# Minibinder variants against the Mesorhizobium DUF982 domain-containing protein

Target sequence: MSTFLPLTIKFVDGDSMVVSSIADARKALDGKWANKQAAPYTAAVRLVDDALNGICRPAIAFDAFAKAAVEQGLLKPAKPSSALAMLDELCAPDGQVQRDRSGR

Starting binder sequence: SRRARISRKILRLRKKFRRENPEKIREYQRLKRENGPAMRHNYGPYSKSMAKELRAFKRAVKKVLAQ

Predicted complex (target, then binder):
Amino acid sequence: MSTFLPLTIKFVDGDSMVVSSIADARKALDGKWANKQAAPYTAAVRLVDDALNGICRPAIAFDAFAKAAVEQGLLKPAKPSSALAMLDELCAPDGQVQRDRSGR
Amino acid sequence: SRRARISRKILRLRKKFRRENPEKIREYQRLKRENGPAMRHNYGPYSKSMAKELRAFKRAVKKVLAQ
């Protein structure tokens, strides 16, 4: 089973869990969530279950879990990172020039 | 032209960085492939391991752009 960079999940009762695999995500989905009928939560359950059965790519399911957790305040939203942007630029092919996103 | 000269200098800086940090670049590419979009939530330990190198690169690019 794939291991991911860990997410710290803080449930509504204040308990915490470190989630770094699809199996961890499956356990976390059984924790104390504010709304288990929300569409992002339901999508995360489906995709995590599919990943455990080998039907869905684990990274897709893990992202769906993270989105559901952010939506309910269990996981802090990702902050913009200049370090990640620089690493993406450094790995880009030669001759690629980034322009303004507005097209100017 | 001056703009073309600046672009070539920046490309050389990028190549130098990749030559000097090949294992860390390879590790970043692997992490990005394996983690997908969720990597955005927890890249801090990795970016800290490269903080000095990334700051030096950023300073070098700023110098080239200021010419």
């Amino acid at each position: 089973m794939s291991t991911f960079l860990p997410l710290t999940i803080k449930f509504v009762d204040g308990d915490s869990m470190v989630v770094s695999s699809i199996a961890d995500a499956r356990k976390a989905l059984d924790g104390k969530w504010a709304n288990k009928q929300a569409a992002p939560y339901t999508a995360a359950v489906r995709l995590v279950d599919d990943a455990l059965n080998g039907i869905c790519r684990p990274a897709i399911a893990f992202d769906a879990f993270a989105k559901a957790a952010v939506e309910q305040g269990l996981l802090k939203p990702a902050k913009p990172s200049s370090a990640l942007a620089m690493l993406d630029e450094l790995c880009a092919p030669d001759g690629q020039v980034q322009r303004d996103r507005s097209g100017r | 032209s001056r703009r073309a000269r600046i672009s070539r200098k920046i490309l050389r800086l990028r190549k130098k960085f990749r030559r000097e940090n090949p294992e860390k670049i390879r590790e970043y590419q692997r992490l990005k492939r394996e983690n997908g979009p969720a990597m955005r939530h927890n890249y801090g330990p990795y970016s800290k391991s490269m903080a000095k190198e990334l700051r030096a690169f950023k300073r070098a690019v700023k110098k080239v752009l200021a010419q």

Every structure described here was a computed model of binder and target together, and every binding outcome was a prediction rather than a measurement.

## Contacts near the two ends of the target

The first candidate carried N35F in binder helix 2, where the asparagine lay against target F4 and L5 and hydrogen-bonded to the L5 backbone. Predicted binding was far weaker, and the starting design remained the current lead. No reliable complex emerged. Phenylalanine could not supply that hydrogen bond and may also have been too bulky.

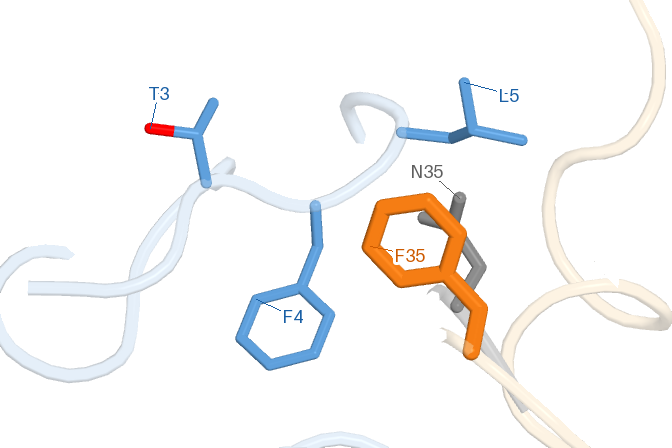
N35F beside target T3, F4 and L5, with the old side chain in gray, the new one in orange and target residues in blue. Throughout, dashed lines are the polar contacts of just the one model drawn; some don't hold up in repeat predictions, and the text doesn't count them.

L11S replaced a helix 1 leucine that only grazed target D94. Predicted binding was essentially unchanged, so the change was not kept. Serine grazed the same aspartate, while binder N42 gained contact with target L5 and binder R14 lost a hydrogen bond to the target E89 backbone. The leucine apparently contributed little in this design.

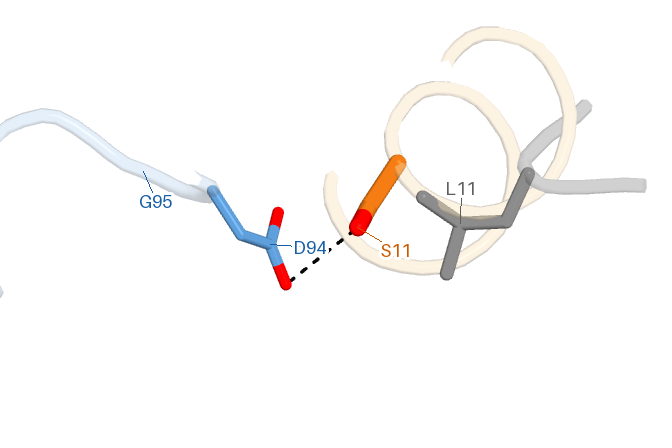
L11S near target D94 and G95.

Y46I altered a helix 3 tyrosine that rested on target L87. The result was much weaker predicted binding, and the binder could not be placed with confidence. Although hydrophobic, the shorter, β-branched isoleucine probably could not fill the space of the ring.

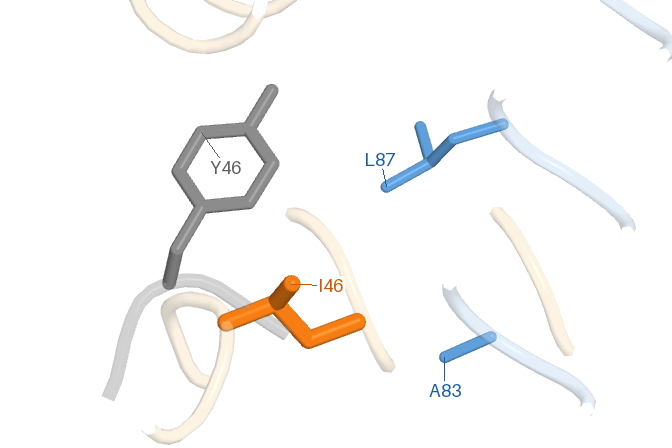
Y46I overlaid on the current lead's pose, with target A83 and L87.

In helix 2, E34I removed a glutamate that only brushed target F4 and A59. Predicted binding weakened sharply, leaving no dependable model of the complex. Such faint contacts did not explain the loss.

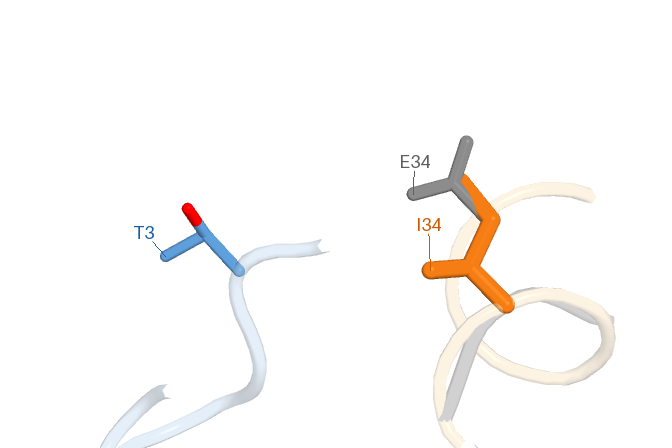
E34I overlaid on the current lead's pose, near target T3.

The next candidate changed that glutamate again, pairing E34H with K58S, which removed a helix 3 lysine lying against target M86. It was predicted to bind far more weakly, and its placement was uncertain. The two effects could not be separated, although the E34I result suggested that losing the glutamate might have been enough.

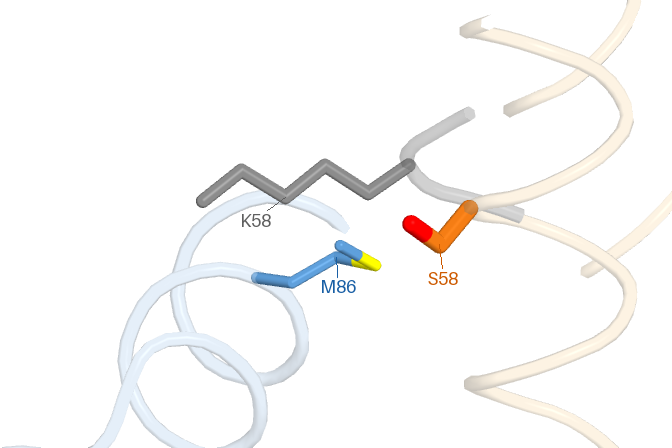
K58S beside target M86.

## Along the target helix around L84 to L90

Y43M replaced a helix 3 tyrosine that hydrogen-bonded to target S81 and packed against both S81 and L84. Predicted binding became stronger, and this candidate became the current lead. Methionine kept only the target L84 contact, suggesting that a flexible hydrophobic chain suited the site and the hydrogen bond was dispensable. Elsewhere, binder L11 settled against target D94, binder N42 shifted its packing from target P6 to L5, and binder N35 lost contact with target F4.

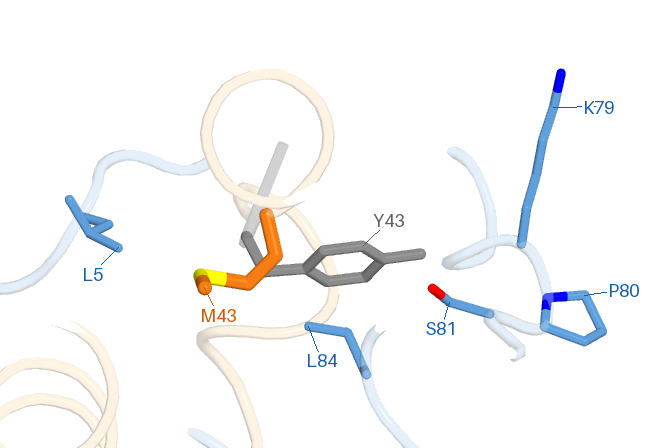
Y43M among target L5, K79, P80, S81 and L84.

L11K and F57N were tried together, replacing a leucine that touched target D94 and a phenylalanine that covered target L90. The pair gave far weaker predicted binding. The lysine found no steady partner, the asparagine still reached target L90, and the binder shifted. Binder R18 lost a salt bridge to target D94, and binder Q29 lost contact with target C91. Making either hydrophobic position polar could have been responsible.

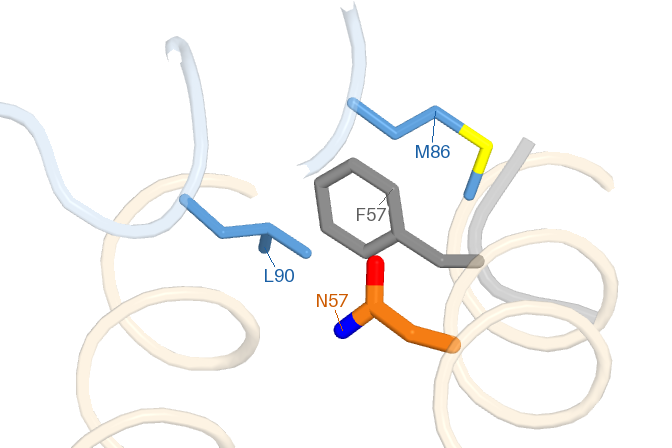
F57N beside target M86 and L90.

Another candidate combined R3H, at a position with no steady target contact, and K32R, at a lysine salt-bridged to target D88. Predicted binding was weaker. The new arginine preserved that bridge, and binder Q29 and N35 gained contacts with target C91 and F4, respectively. However, binder R14 lost its hydrogen bond to the target A92 backbone, and binder R18 lost its bridge to target D94. These helix 1 losses may have mattered, but could not be assigned to either change.

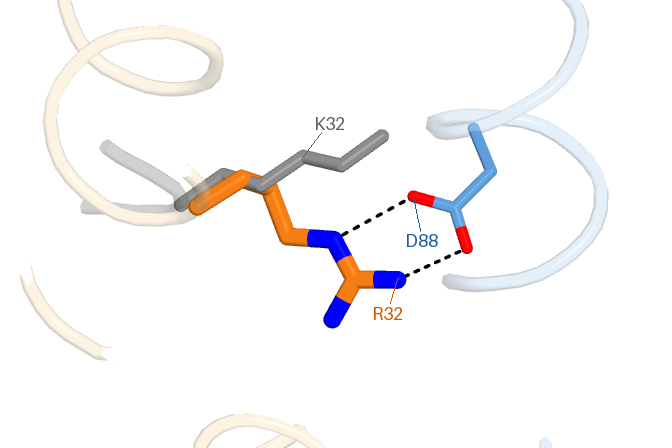
K32R beside target D88.

## The target's C-terminal loop and neighboring helix

S7K and K15R both lay in helix 1, where the serine had no steady target contact and the lysine barely reached target D94. Together they strengthened predicted binding and joined Y43M in the current lead. Binder R15 formed a salt bridge with target D94, while binder K7 had no consistent partner. Arginine's ability to pair with a carboxylate offered a plausible reason, though neither change was tested alone.

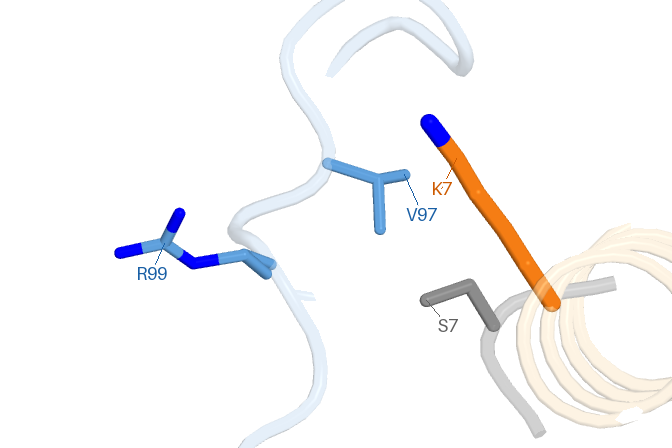
S7K near target V97 and R99.

Y46F removed only the hydroxyl from the tyrosine resting on target L87. Stronger predicted binding followed, and the change was carried forward. Phenylalanine retained the contact, and binder K7 now touched target V97. Read alongside Y46I, this suggested that the position needed an aromatic ring, with the polar hydroxyl less suited to its hydrophobic surroundings.

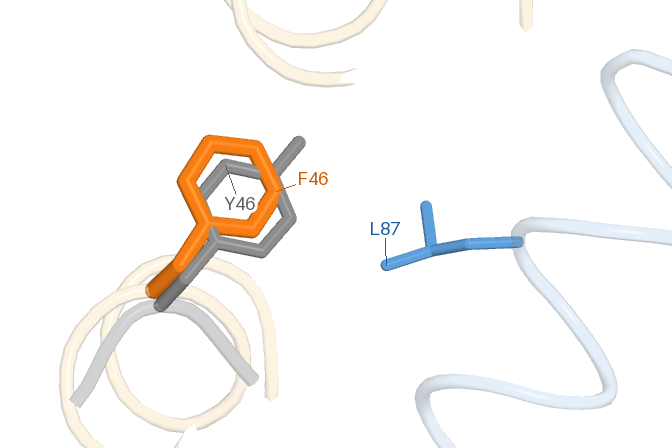
Y46F beside target L87.

Y28D replaced a helix 2 tyrosine that lay across target L87 and C91 and hydrogen-bonded to target D88. Predicted binding was far weaker than for the current lead, with no trustworthy bound arrangement. Aspartate likely sacrificed the ring's packing while bringing a negative charge close to the target's own aspartate.

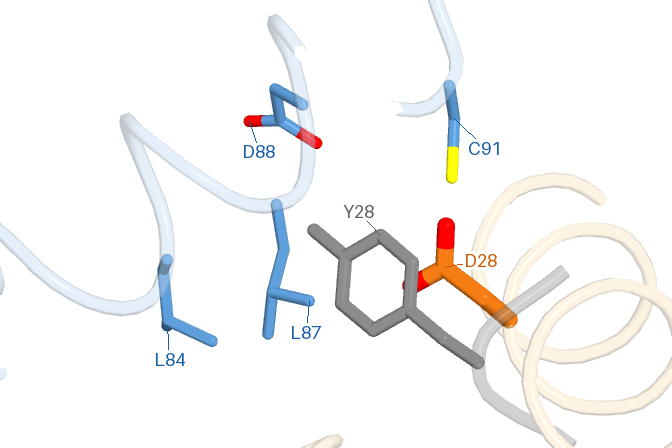
Y28D overlaid on the current lead's pose, with target L84, L87, D88 and C91.

## Around target L5 to L7 and L90 to D94

Q29M and H41V came as a pair. The glutamine touched target C91, while the histidine nestled among target L7, L75, P77 and A78 and hydrogen-bonded to the target K76 backbone. This candidate had much weaker predicted binding and could not be positioned reliably. Valine could reproduce neither histidine's reach nor its hydrogen bond, making it the likelier cause, but Q29M was not ruled out.

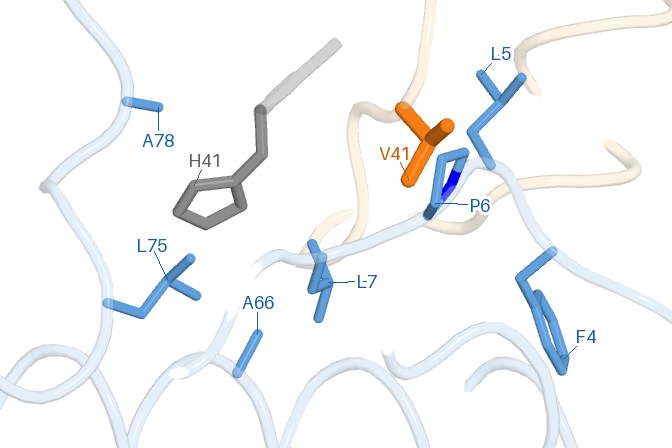
H41V overlaid on the current lead's pose, among target residues including L7, L75 and A78.

R18A shortened a helix 1 arginine that hydrogen-bonded to the target L90 backbone and formed a salt bridge with target D94. The change weakened predicted binding. Alanine made no lasting contact, and binder K7, L11 and R14 all lost their packing against target V97. The arginine may therefore have helped hold the target loop along helix 1.

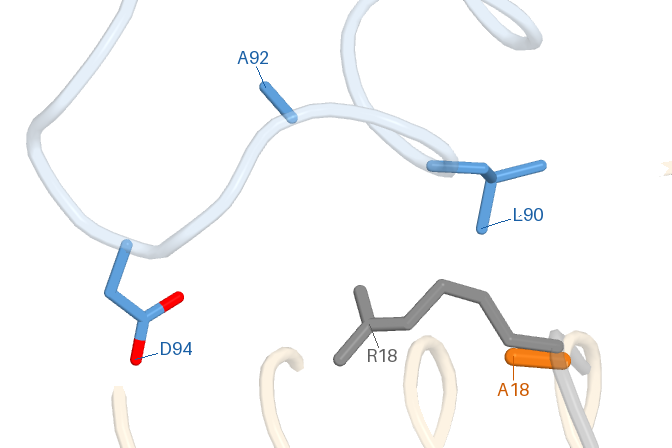
R18A beside target L90, A92 and D94.

N35Y with F57K altered the asparagine that contacted target F4 and L5 and the phenylalanine on target L90. Predicted binding fell steeply, and no convincing complex was obtained. As with N35F, a ring may have fitted poorly where the small amide had bonded to backbone. Lysine also put a charge at a hydrophobic contact, so either change could have contributed.

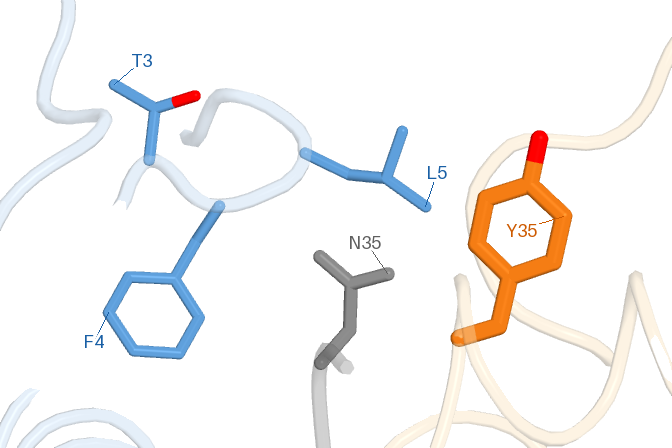
N35Y overlaid on the current lead's pose, with target T3, F4 and L5.

In helix 3, N42Y replaced an asparagine that sat against target L5 and P6 and hydrogen-bonded to the P6 backbone. Predicted binding proved far weaker. Tyrosine kept the packing but not the hydrogen bond, while binder L31 gained contact with target L5 and binder K7 lost target V97. Extra bulk apparently could not make up for a well-placed polar interaction.

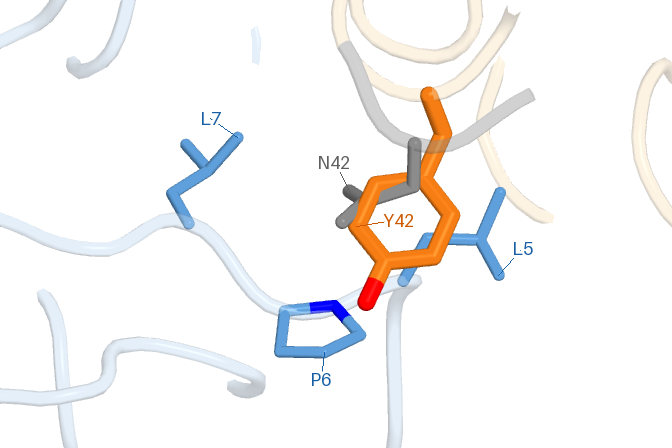
N42Y beside target L5, P6 and L7.

## Interface edges near target V97 and D63

I10Y changed a helix 1 isoleucine that only skimmed target V97. Predicted binding stayed about the same, and the current lead was retained. Tyrosine hydrogen-bonded to target E89 and packed against target V97 and R99, while binder K7 lost its contact with target V97. The added contacts seemed to bring no net benefit.

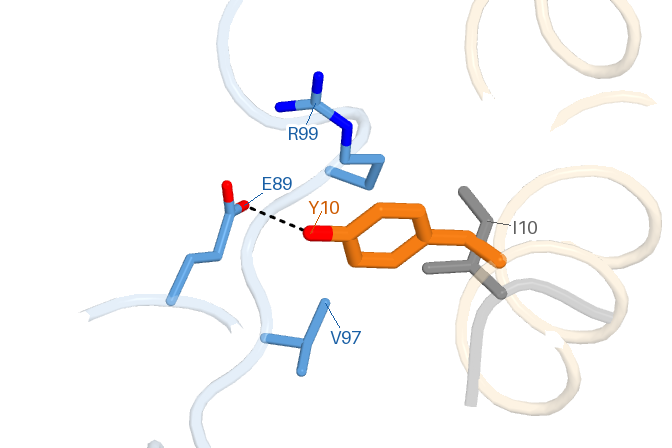
I10Y beside target E89, V97 and R99.

P37H replaced a proline near the start of helix 3 that leaned on target D63. Predicted binding was much weaker. The new residue's backbone hydrogen-bonded to target D63, and binder K7 lost contact with target V97. These differences hardly explained so large a drop, but proline's rigidity may have helped shape the start of the helix.

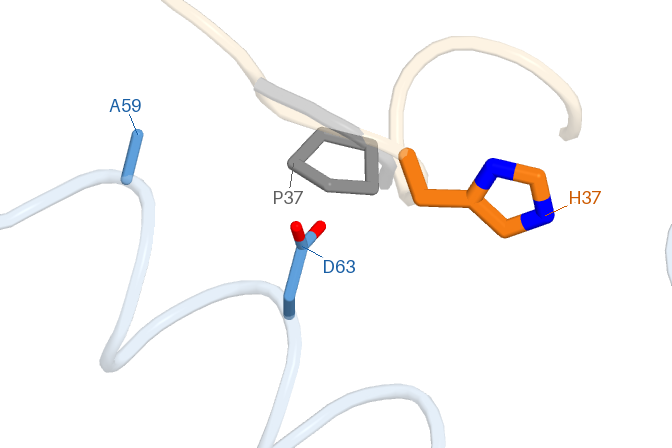
P37H beside target A59 and D63.

## The whole interface

The best design overall carried S7K, K15R, Y43M and Y46F, and its predicted binding was far stronger than that of the starting design. Its complex was modeled with confidence.

Final binder sequence: SRRARIKRKILRLRRKFRRENPEKIREYQRLKRENGPAMRHNMGPFSKSMAKELRAFKRAVKKVLAQ

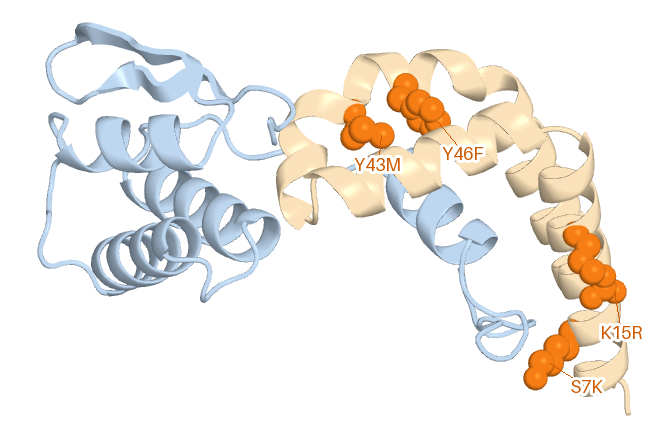
The final complex, with the target in pale blue, the binder in pale orange and side chains that differ from the start as orange spheres.

The predictions favored hydrophobic cover along the target helix: flexible binder M43 on target L84, aromatic binder F46 on target L87, and binder Y28 spanning target L87 and C91 while bonding to target D88. Binder F57 on target L90 fitted this pattern, though it was changed only in pairs. At the target's C-terminal loop, they favored a basic helix 1, with binder R14, R15 and R18 gathered around target D94.

Near the target's N-terminus, the predictions favored small polar side chains that bond to backbone, namely binder N35 and N42. They also supported keeping binder E34 and P37 and, less directly, binder H41 in its pocket. The changes to avoid were aromatic rings at binder positions 35 and 42, aspartate at 28, isoleucine at 46 and trimming the arginine at 18 to alanine.